Biochemist: The binder covers a patch of helices and neighbouring loops on diaminohydroxyphosphoribosylaminopyrimidine deaminase/5-amino-6-(5-phosphoribosylamino)uracil reductase.

The target sequence is: MTPDLLWLRRAVELSRLCPVSETAFAVGAVVVGADGRELATGYSRETDPLDHAEETALRKLRGVNLRDATIYSSLEPCSRRASHPRTCAELILEAGIPRVVYALREPPVFVEGDGAALLTACGVQVVHLEDLADEVRRINAHVLSGHLG

The starting design, a 69-residue minibinder, is: NPETPQQKGLKRVLKAMLKEFRKFLIELRKILREGGFSPDETREIVRRISLEFLKVYRLVFDLYDEAGQ

A model of the two together, with the target as the first chain:
């Protein structure tokens, strides 16, 4: 198992801890340093009903140099949030993280693949590992069927 | 549920913005490297400019949402 797949599995398992929601994705995130150590974790609704996994993990790392870090997310970081001032893609870029790995592509609600496309356009390396996508899809089945209908 | 003509147009603008910004960053990195900026300086300049771009991108994104109301 590659290090990326190991850490991505960690993020997927964290997503199982999310408080139940019929309308919001259950997402897990892990930030890993250049030395291969886990720096922080987060999962949807960990402390507040409006908390995003990536936001929660990054909040724990205020002041830490993340220029060589990788963030692993079970779902593609969002590029759109009508009710929130900043997206997870913006927070990742603001944190200075140069690399993102994710399992499941966010369904095209706005622009196809726009989370990954936005980060890529801004110079972030984005890696999509589909190995765990079906597992993430199953964890979020009720949300995904609503997005398709 | 279907996108309005205005939403379709704004979506095309958003796609174009991403495409052109990526091209701009490629040239920016090239010019900064030739101008003697270090890799760390280049990375920081690119990050700062990208954050400002994302603010503009979000404004157009908001117009897309408003056009669908």
């Amino acid at each position: 198992m590659t290090p990326d797949l190991l850490w991505l599995r960690r993020a997927v398992e964290l997503s199982r801890l999310c408080p139940v929601s019929e309308t919001a994705f259950a997402v897990g995130a892990v930030v890993v340093g250049a030395d291969g150590r886990e720096l922080a974790t987060g999962y949807s609704r960990e402390t507040d009903p409006l908390d995003h996994a990536e936001e929660t993990a990054l909040r724990k790392l205020r002041g830490v140099n993340l220029r060589d870090a990788t963030i692993y997310s079970s779902l593609e970081p969002c590029s759109r949030r009508a009710s929130h001032p900043r997206t997870c893609a913006e927070l990742i870029l603001e944190a200075g993280i140069p690399r993102v790995v994710y399992a499941l592509r966010e369904p095209p609600v706005f622009v196809e693949g726009d989370g990954a496309a936005l980060l890529t356009a801004c110079g972030v390396q984005v890696v999509h590992l589909e190995d765990l996508a079906d597992e993430v899809r199953r964890i979020n089945a009720h949300v995904l069927s609503g997005h398709l209908g | 549920n279907p996108e309005t003509p205005q939403q379709k147009g704004l979506k095309r603008v958003l796609k174009a913005m991403l495409k052109e910004f990526r091209k701009f960053l490629i040239e920016l990195r090239k010019i900064l490297r030739e101008g003697g900026f270090s890799p760390d300086e280049t990375r920081e300049i690119v990050r700062r400019i990208s954050l400002e771009f994302l603010k503009v991108y979000r404004l157009v994104f908001d117009l897309y949402d408003e056009a669908g109301q």

How do they meet?

Structural biologist: The binder lays two helices across the target's Leu93, Leu118, Ala121 and Cys122, and reaches a loop bearing Phe110 and Val111. The target's charged Arg80 and Glu90 also take part. These structures are models, so every effect on binding is a prediction, not a measurement.

Biochemist: What does F21R do in the binder's first helix?

Structural biologist: It is predicted to be very harmful. Phe21 rests against the target's Cys122, and with arginine there the complex cannot be modelled reliably. A charge may be hard to accommodate beside this largely nonpolar patch.

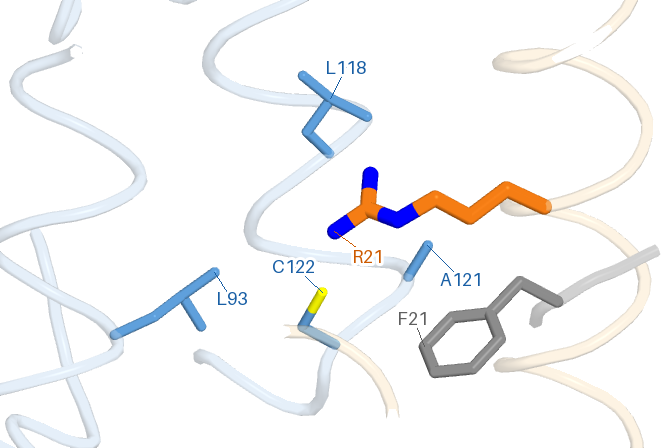
F21R near the target's Leu93, Leu118, Ala121 and Cys122, with the old side chain gray, the new one orange and target residues blue. In every panel, a dashed line is a polar contact in that particular model; some don't hold up in repeat predictions, and the text doesn't count them.

Biochemist: And F21L?

Structural biologist: That swap is predicted to be harmless, with no gain. Leucine only grazes the target's Cys122, and binder Lys11 loses its hydrogen bond to the backbone of target Phe110. The aromatic ring seems dispensable, but the starting design stays.

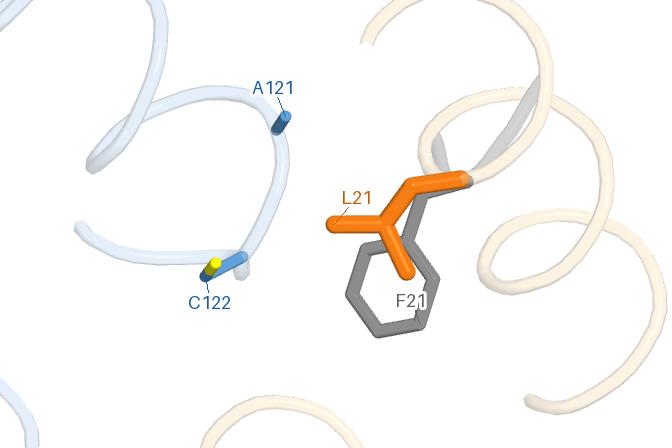
F21L beside the target's Ala121 and Cys122.

Biochemist: What about L25V, a turn further along?

Structural biologist: This is predicted to be helpful, and the variant becomes the best design so far. Leucine lies against the target's Cys122, whereas valine just brushes Ala121 and Gly123. Binder Arg29 gains a hydrogen bond to that glycine's backbone, so the shorter side chain may let the helix settle closer.

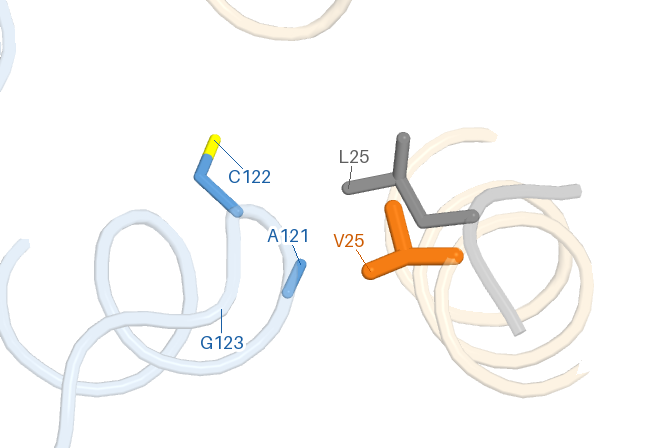
L25V with the target's Ala121, Cys122 and Gly123.

Biochemist: With Val25 carried forward, how does R58S fare in the second helix?

Structural biologist: It is predicted to be harmless. Arginine forms a salt bridge with the target's Glu90, which serine hardly reaches. Perhaps the bridge earns little more than it costs to draw the charges out of water. Like other swaps that change little, this one is not kept.

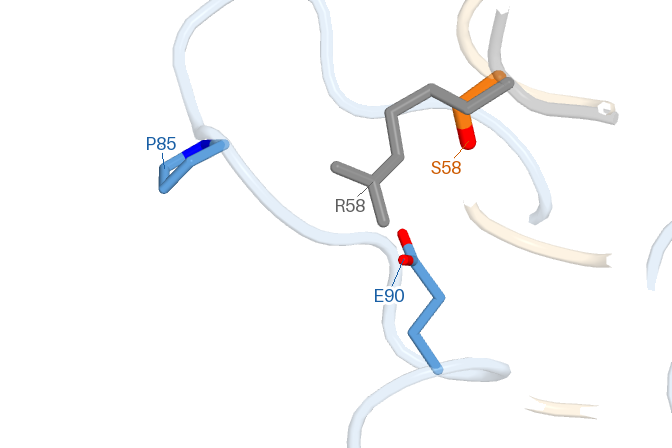
R58S with the target's Pro85 and Glu90.

Biochemist: And E3D, in the binder's opening loop?

Structural biologist: Also harmless, by prediction. Glutamate has a glancing contact with the target's Phe110, and aspartate has no lasting partner. The bond from binder Arg29 to target Gly123 disappears too, which cautions against crediting it alone for the effect of L25V.

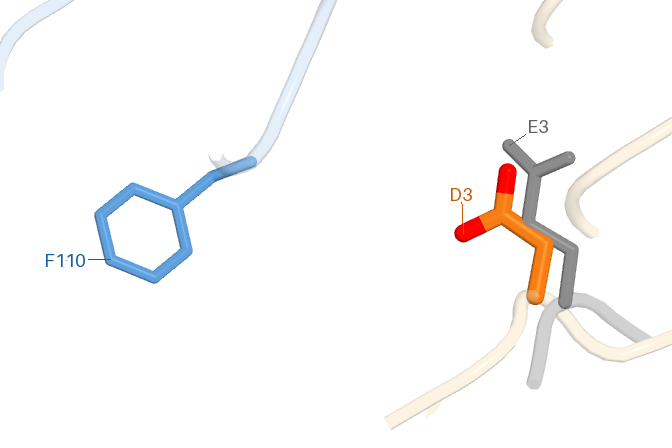
E3D near the target's Phe110.

Biochemist: What happens with D65E, near the end of the second helix?

Structural biologist: The swap is predicted to be harmless. Either acid forms a salt bridge with the target's Arg80, so the pairing apparently tolerates extra length. Binder Leu54 loses contact with target Leu118 at no evident cost.

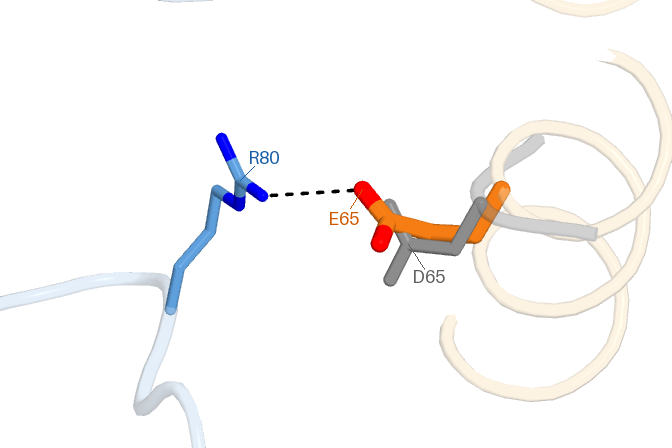
D65E beside the target's Arg80.

Biochemist: How about L51A/F61Y, both in that helix?

Structural biologist: Together they are predicted to be harmless. Leu51 sits against the target's Leu93 and Glu94, while alanine scarcely reaches Leu93. At binder position 61, the ring stays on target Arg80 and trades Val111 for Phe110. Each swap could be neutral, or their effects could cancel.

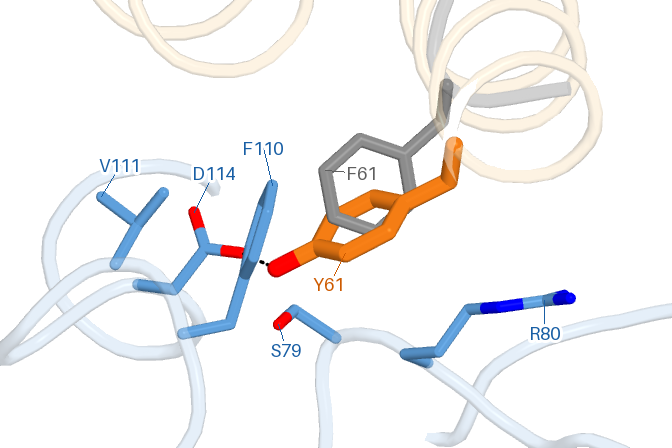
F61Y among the target's Ser79, Arg80, Phe110, Val111 and Asp114.

Biochemist: What does S50V do, in the middle of the second helix?

Structural biologist: It is predicted to be severely harmful. Serine nestles against the target's Cys122 and hydrogen-bonds to its backbone. Valine keeps the contact but has no hydroxyl for the bond. Binder Arg29 and Arg47 also lose their bonds to the target backbone, and binder Leu54 leaves Cys122. A branched, nonpolar group probably disturbs a close fit.

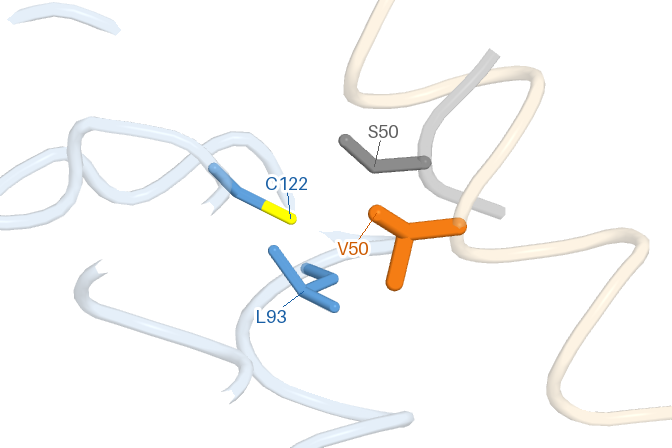
S50V with the target's Leu93 and Cys122.

Biochemist: And L51W next door?

Structural biologist: That variant is predicted to be harmful. Tryptophan spreads over the target's Arg86, Glu90 and Glu94, giving up leucine's contact with Leu93. Since alanine is tolerated here alongside F61Y, excess bulk among charged residues seems a likelier cause than the lost contact.

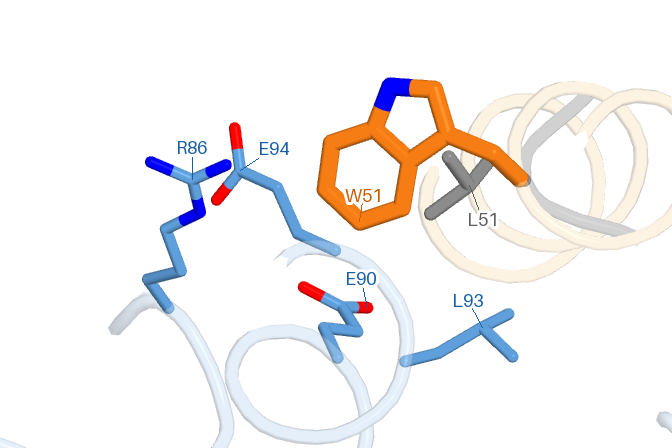
L51W among the target's Arg86, Glu90, Leu93 and Glu94.

Biochemist: What comes of R47K/F53Y, also in the second helix?

Structural biologist: The pair is predicted to be harmful. Arg47 lies along the target's Leu93 and bonds to the Glu94 backbone, whereas lysine only skims that area. Phe53 lightly touches target Leu118, and tyrosine finds no stable contact. Binder Tyr57 gains a hydrogen bond to target Asp114, while binder Arg29 loses its own to Gly123. Either swap could be responsible.

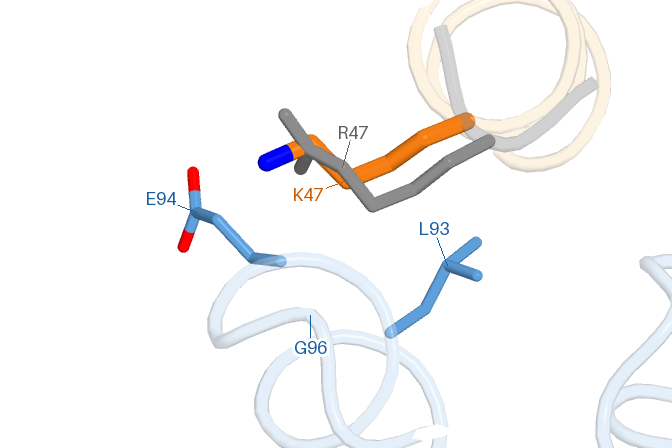
R47K near the target's Leu93, Glu94 and Gly96.

Biochemist: Back in the first helix, what about K11W/F21I?

Structural biologist: This combination is predicted to be harmful. Tryptophan replaces lysine's hydrogen bond to the target's Phe110 backbone with packing against Val111. Isoleucine keeps phenylalanine's contact with target Ala121 but not Cys122. Binder Phe61 and Tyr64 lose their contacts with target Val111 and Phe110, respectively, suggesting a poorer fit at that loop, though the swaps cannot be separated.

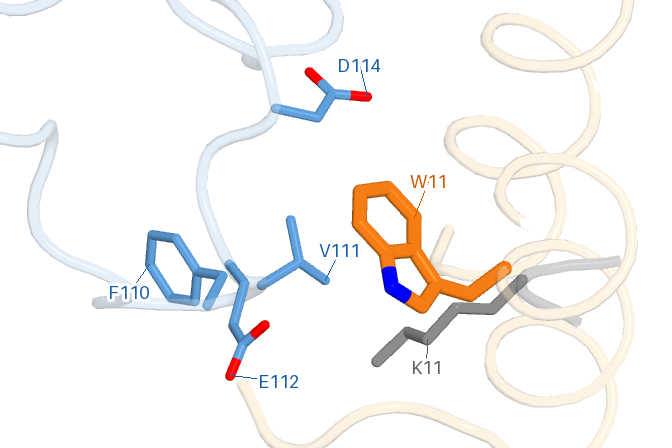
K11W with the target's Phe110, Val111, Glu112 and Asp114.

Biochemist: And D40E, early in the second helix?

Structural biologist: It is predicted to be harmless. Both acids make only marginal contact with the target's Arg67, and the charge is unchanged. Binder Phe61 slips off target Val111 without apparent penalty.

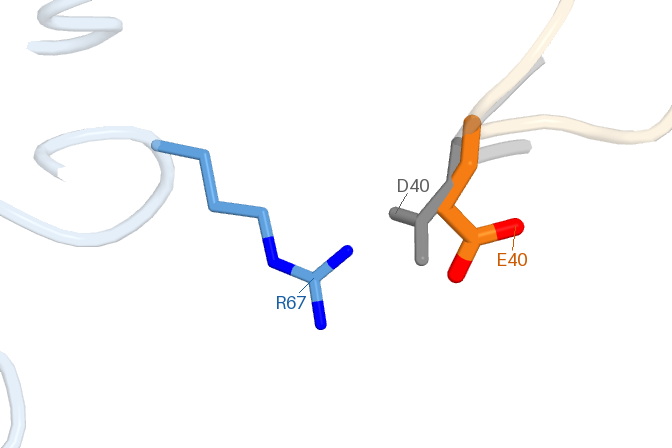
D40E near the target's Arg67.

Biochemist: How does F21N fare?

Structural biologist: It is predicted to be helpful, and joins Val25 in the best design so far. Phenylalanine's packing against the target's Ala121 and Cys122 gives way to a hydrogen bond from asparagine to the Ala121 backbone. Binder Arg29 and Phe53 settle onto target Gly123 and Cys122, respectively, although binder Phe61 leaves Val111. A compact, neutral amide may suit this backbone, which leucine's side chain cannot bond to and where arginine may be too large.

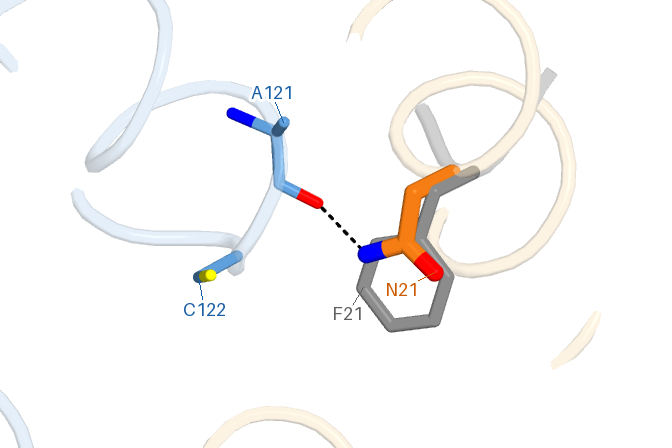
F21N beside the target's Ala121 and Cys122.

Biochemist: On that background, what does K15W/S50L do?

Structural biologist: It is predicted to be very harmful. Beforehand, Lys15 in the first helix touches the target's Val111, and Ser50 bonds to its Cys122 backbone. Afterwards, no dependable bound arrangement emerges. The result of S50V makes losing serine a plausible cause, but tryptophan may contribute.

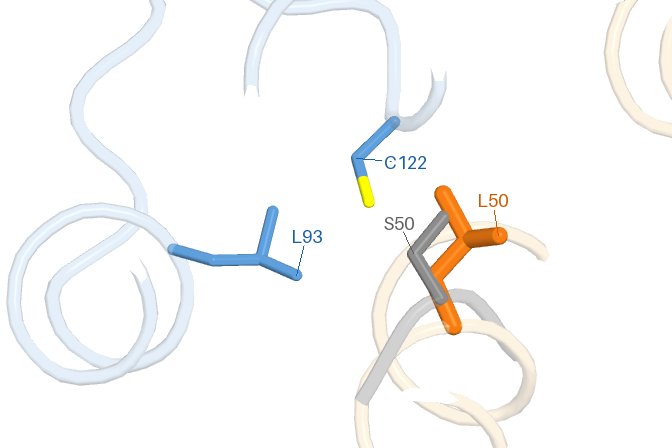
S50L with the target's Leu93 and Cys122.

Biochemist: What about R22E, a charge reversal in the first helix?

Structural biologist: The reversal is predicted to be harmless. Arginine leans on the target's Thr120 and Ala121, and glutamate retains the Ala121 contact. Neither partner is charged, which may explain the tolerance.

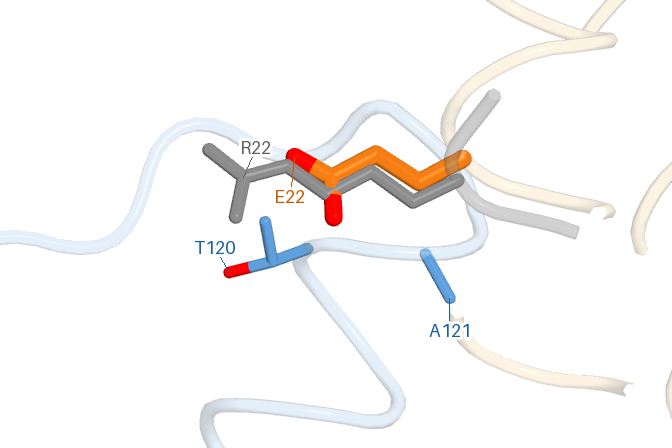
R22E beside the target's Thr120 and Ala121.

Biochemist: And K11A?

Structural biologist: That is predicted to be harmless too. In the best design so far, Lys11 rests on the target's Phe110, while alanine makes no persistent contact. The lysine seems to add little here.

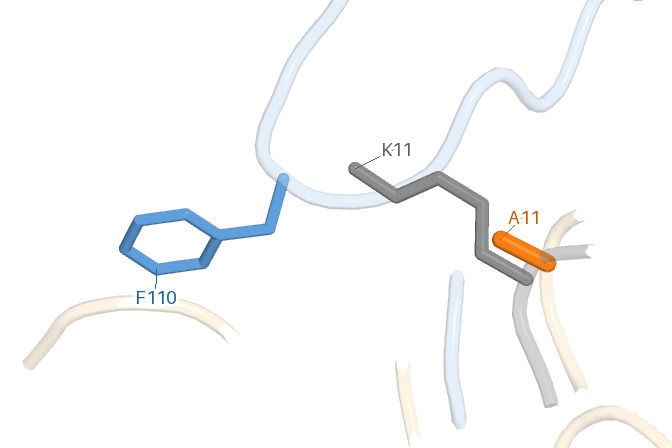
K11A near the target's Phe110.

Biochemist: What does K15I do?

Structural biologist: The prediction is that it is harmless. Isoleucine meets the target's Val111 as lysine does, presumably standing in for the hydrocarbon part of the lysine chain.

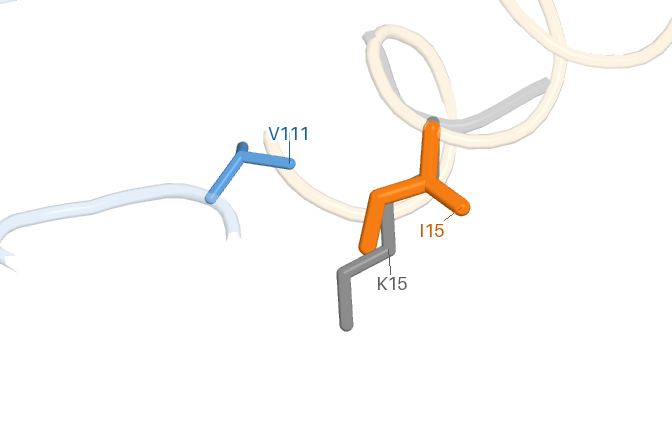
K15I beside the target's Val111.

Biochemist: How about L54V/F61Q in the second helix?

Structural biologist: The pair is predicted to be helpful, and both swaps are kept. Leu54 contacts the target's Glu90, Leu93, Leu118 and Cys122, of which valine retains Glu90 and Leu118. Glutamine gives up phenylalanine's contact with target Arg80, stays against Phe110 and hydrogen-bonds to the Ser79 backbone. Binder Val25 now meets target Cys122, and binder Phe53 meets Leu118. Closer seating, the new bond or both could explain the gain.

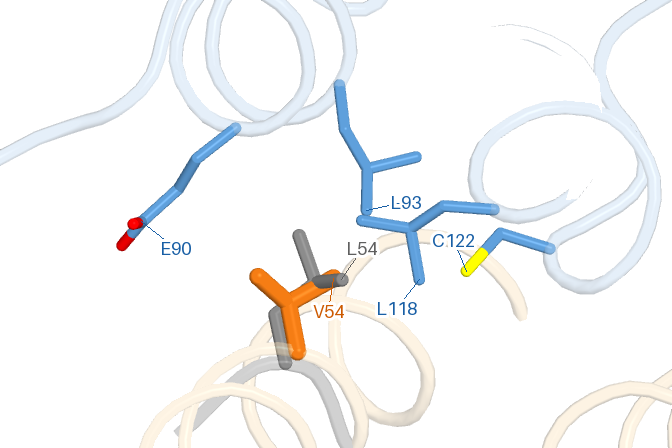
L54V among the target's Glu90, Leu93, Leu118 and Cys122.

Biochemist: Which design is best overall?

Structural biologist: The one carrying F21N/L25V/L54V/F61Q, which is predicted to be far better than the start and has a confidently modelled interface.

Its sequence is: NPETPQQKGLKRVLKAMLKENRKFVIELRKILREGGFSPDETREIVRRISLEFVKVYRLVQDLYDEAGQ

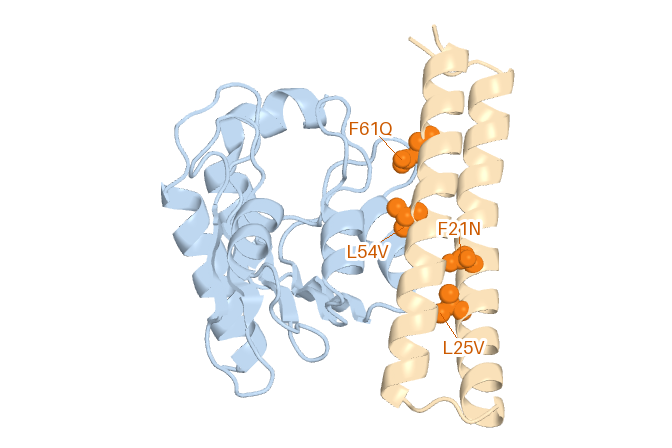
The whole final complex, with the target pale blue, the binder pale orange and the F21N/L25V/L54V/F61Q side chains as orange spheres.

Biochemist: So what does this target want from a binder?

Structural biologist: The predictions favor a nonpolar centre edged with hydrogen bonds to the target's backbone. Binder Leu18, Val25, Phe53, Val54 and Tyr57 cover the patch around target Leu118 and Cys122, while binder Leu14 and Tyr64 meet target Phe110. The favored polar groups include Asn21 for the backbone of target Ala121 and, with less certainty because their evidence comes from paired swaps, Arg47 for Glu94 and Gln61 for Ser79. Binder position 50 is best left as a small, polar serine.

Binder positions 3, 11, 15, 22, 40, 58 and 65 each tolerate the single swap tried, even one that removes a salt bridge. The predictions argue against arginine at 21, larger nonpolar side chains at 50 and tryptophan at 51. Around the target's Cys122, they favor compact side chains that leave room to reach the backbone.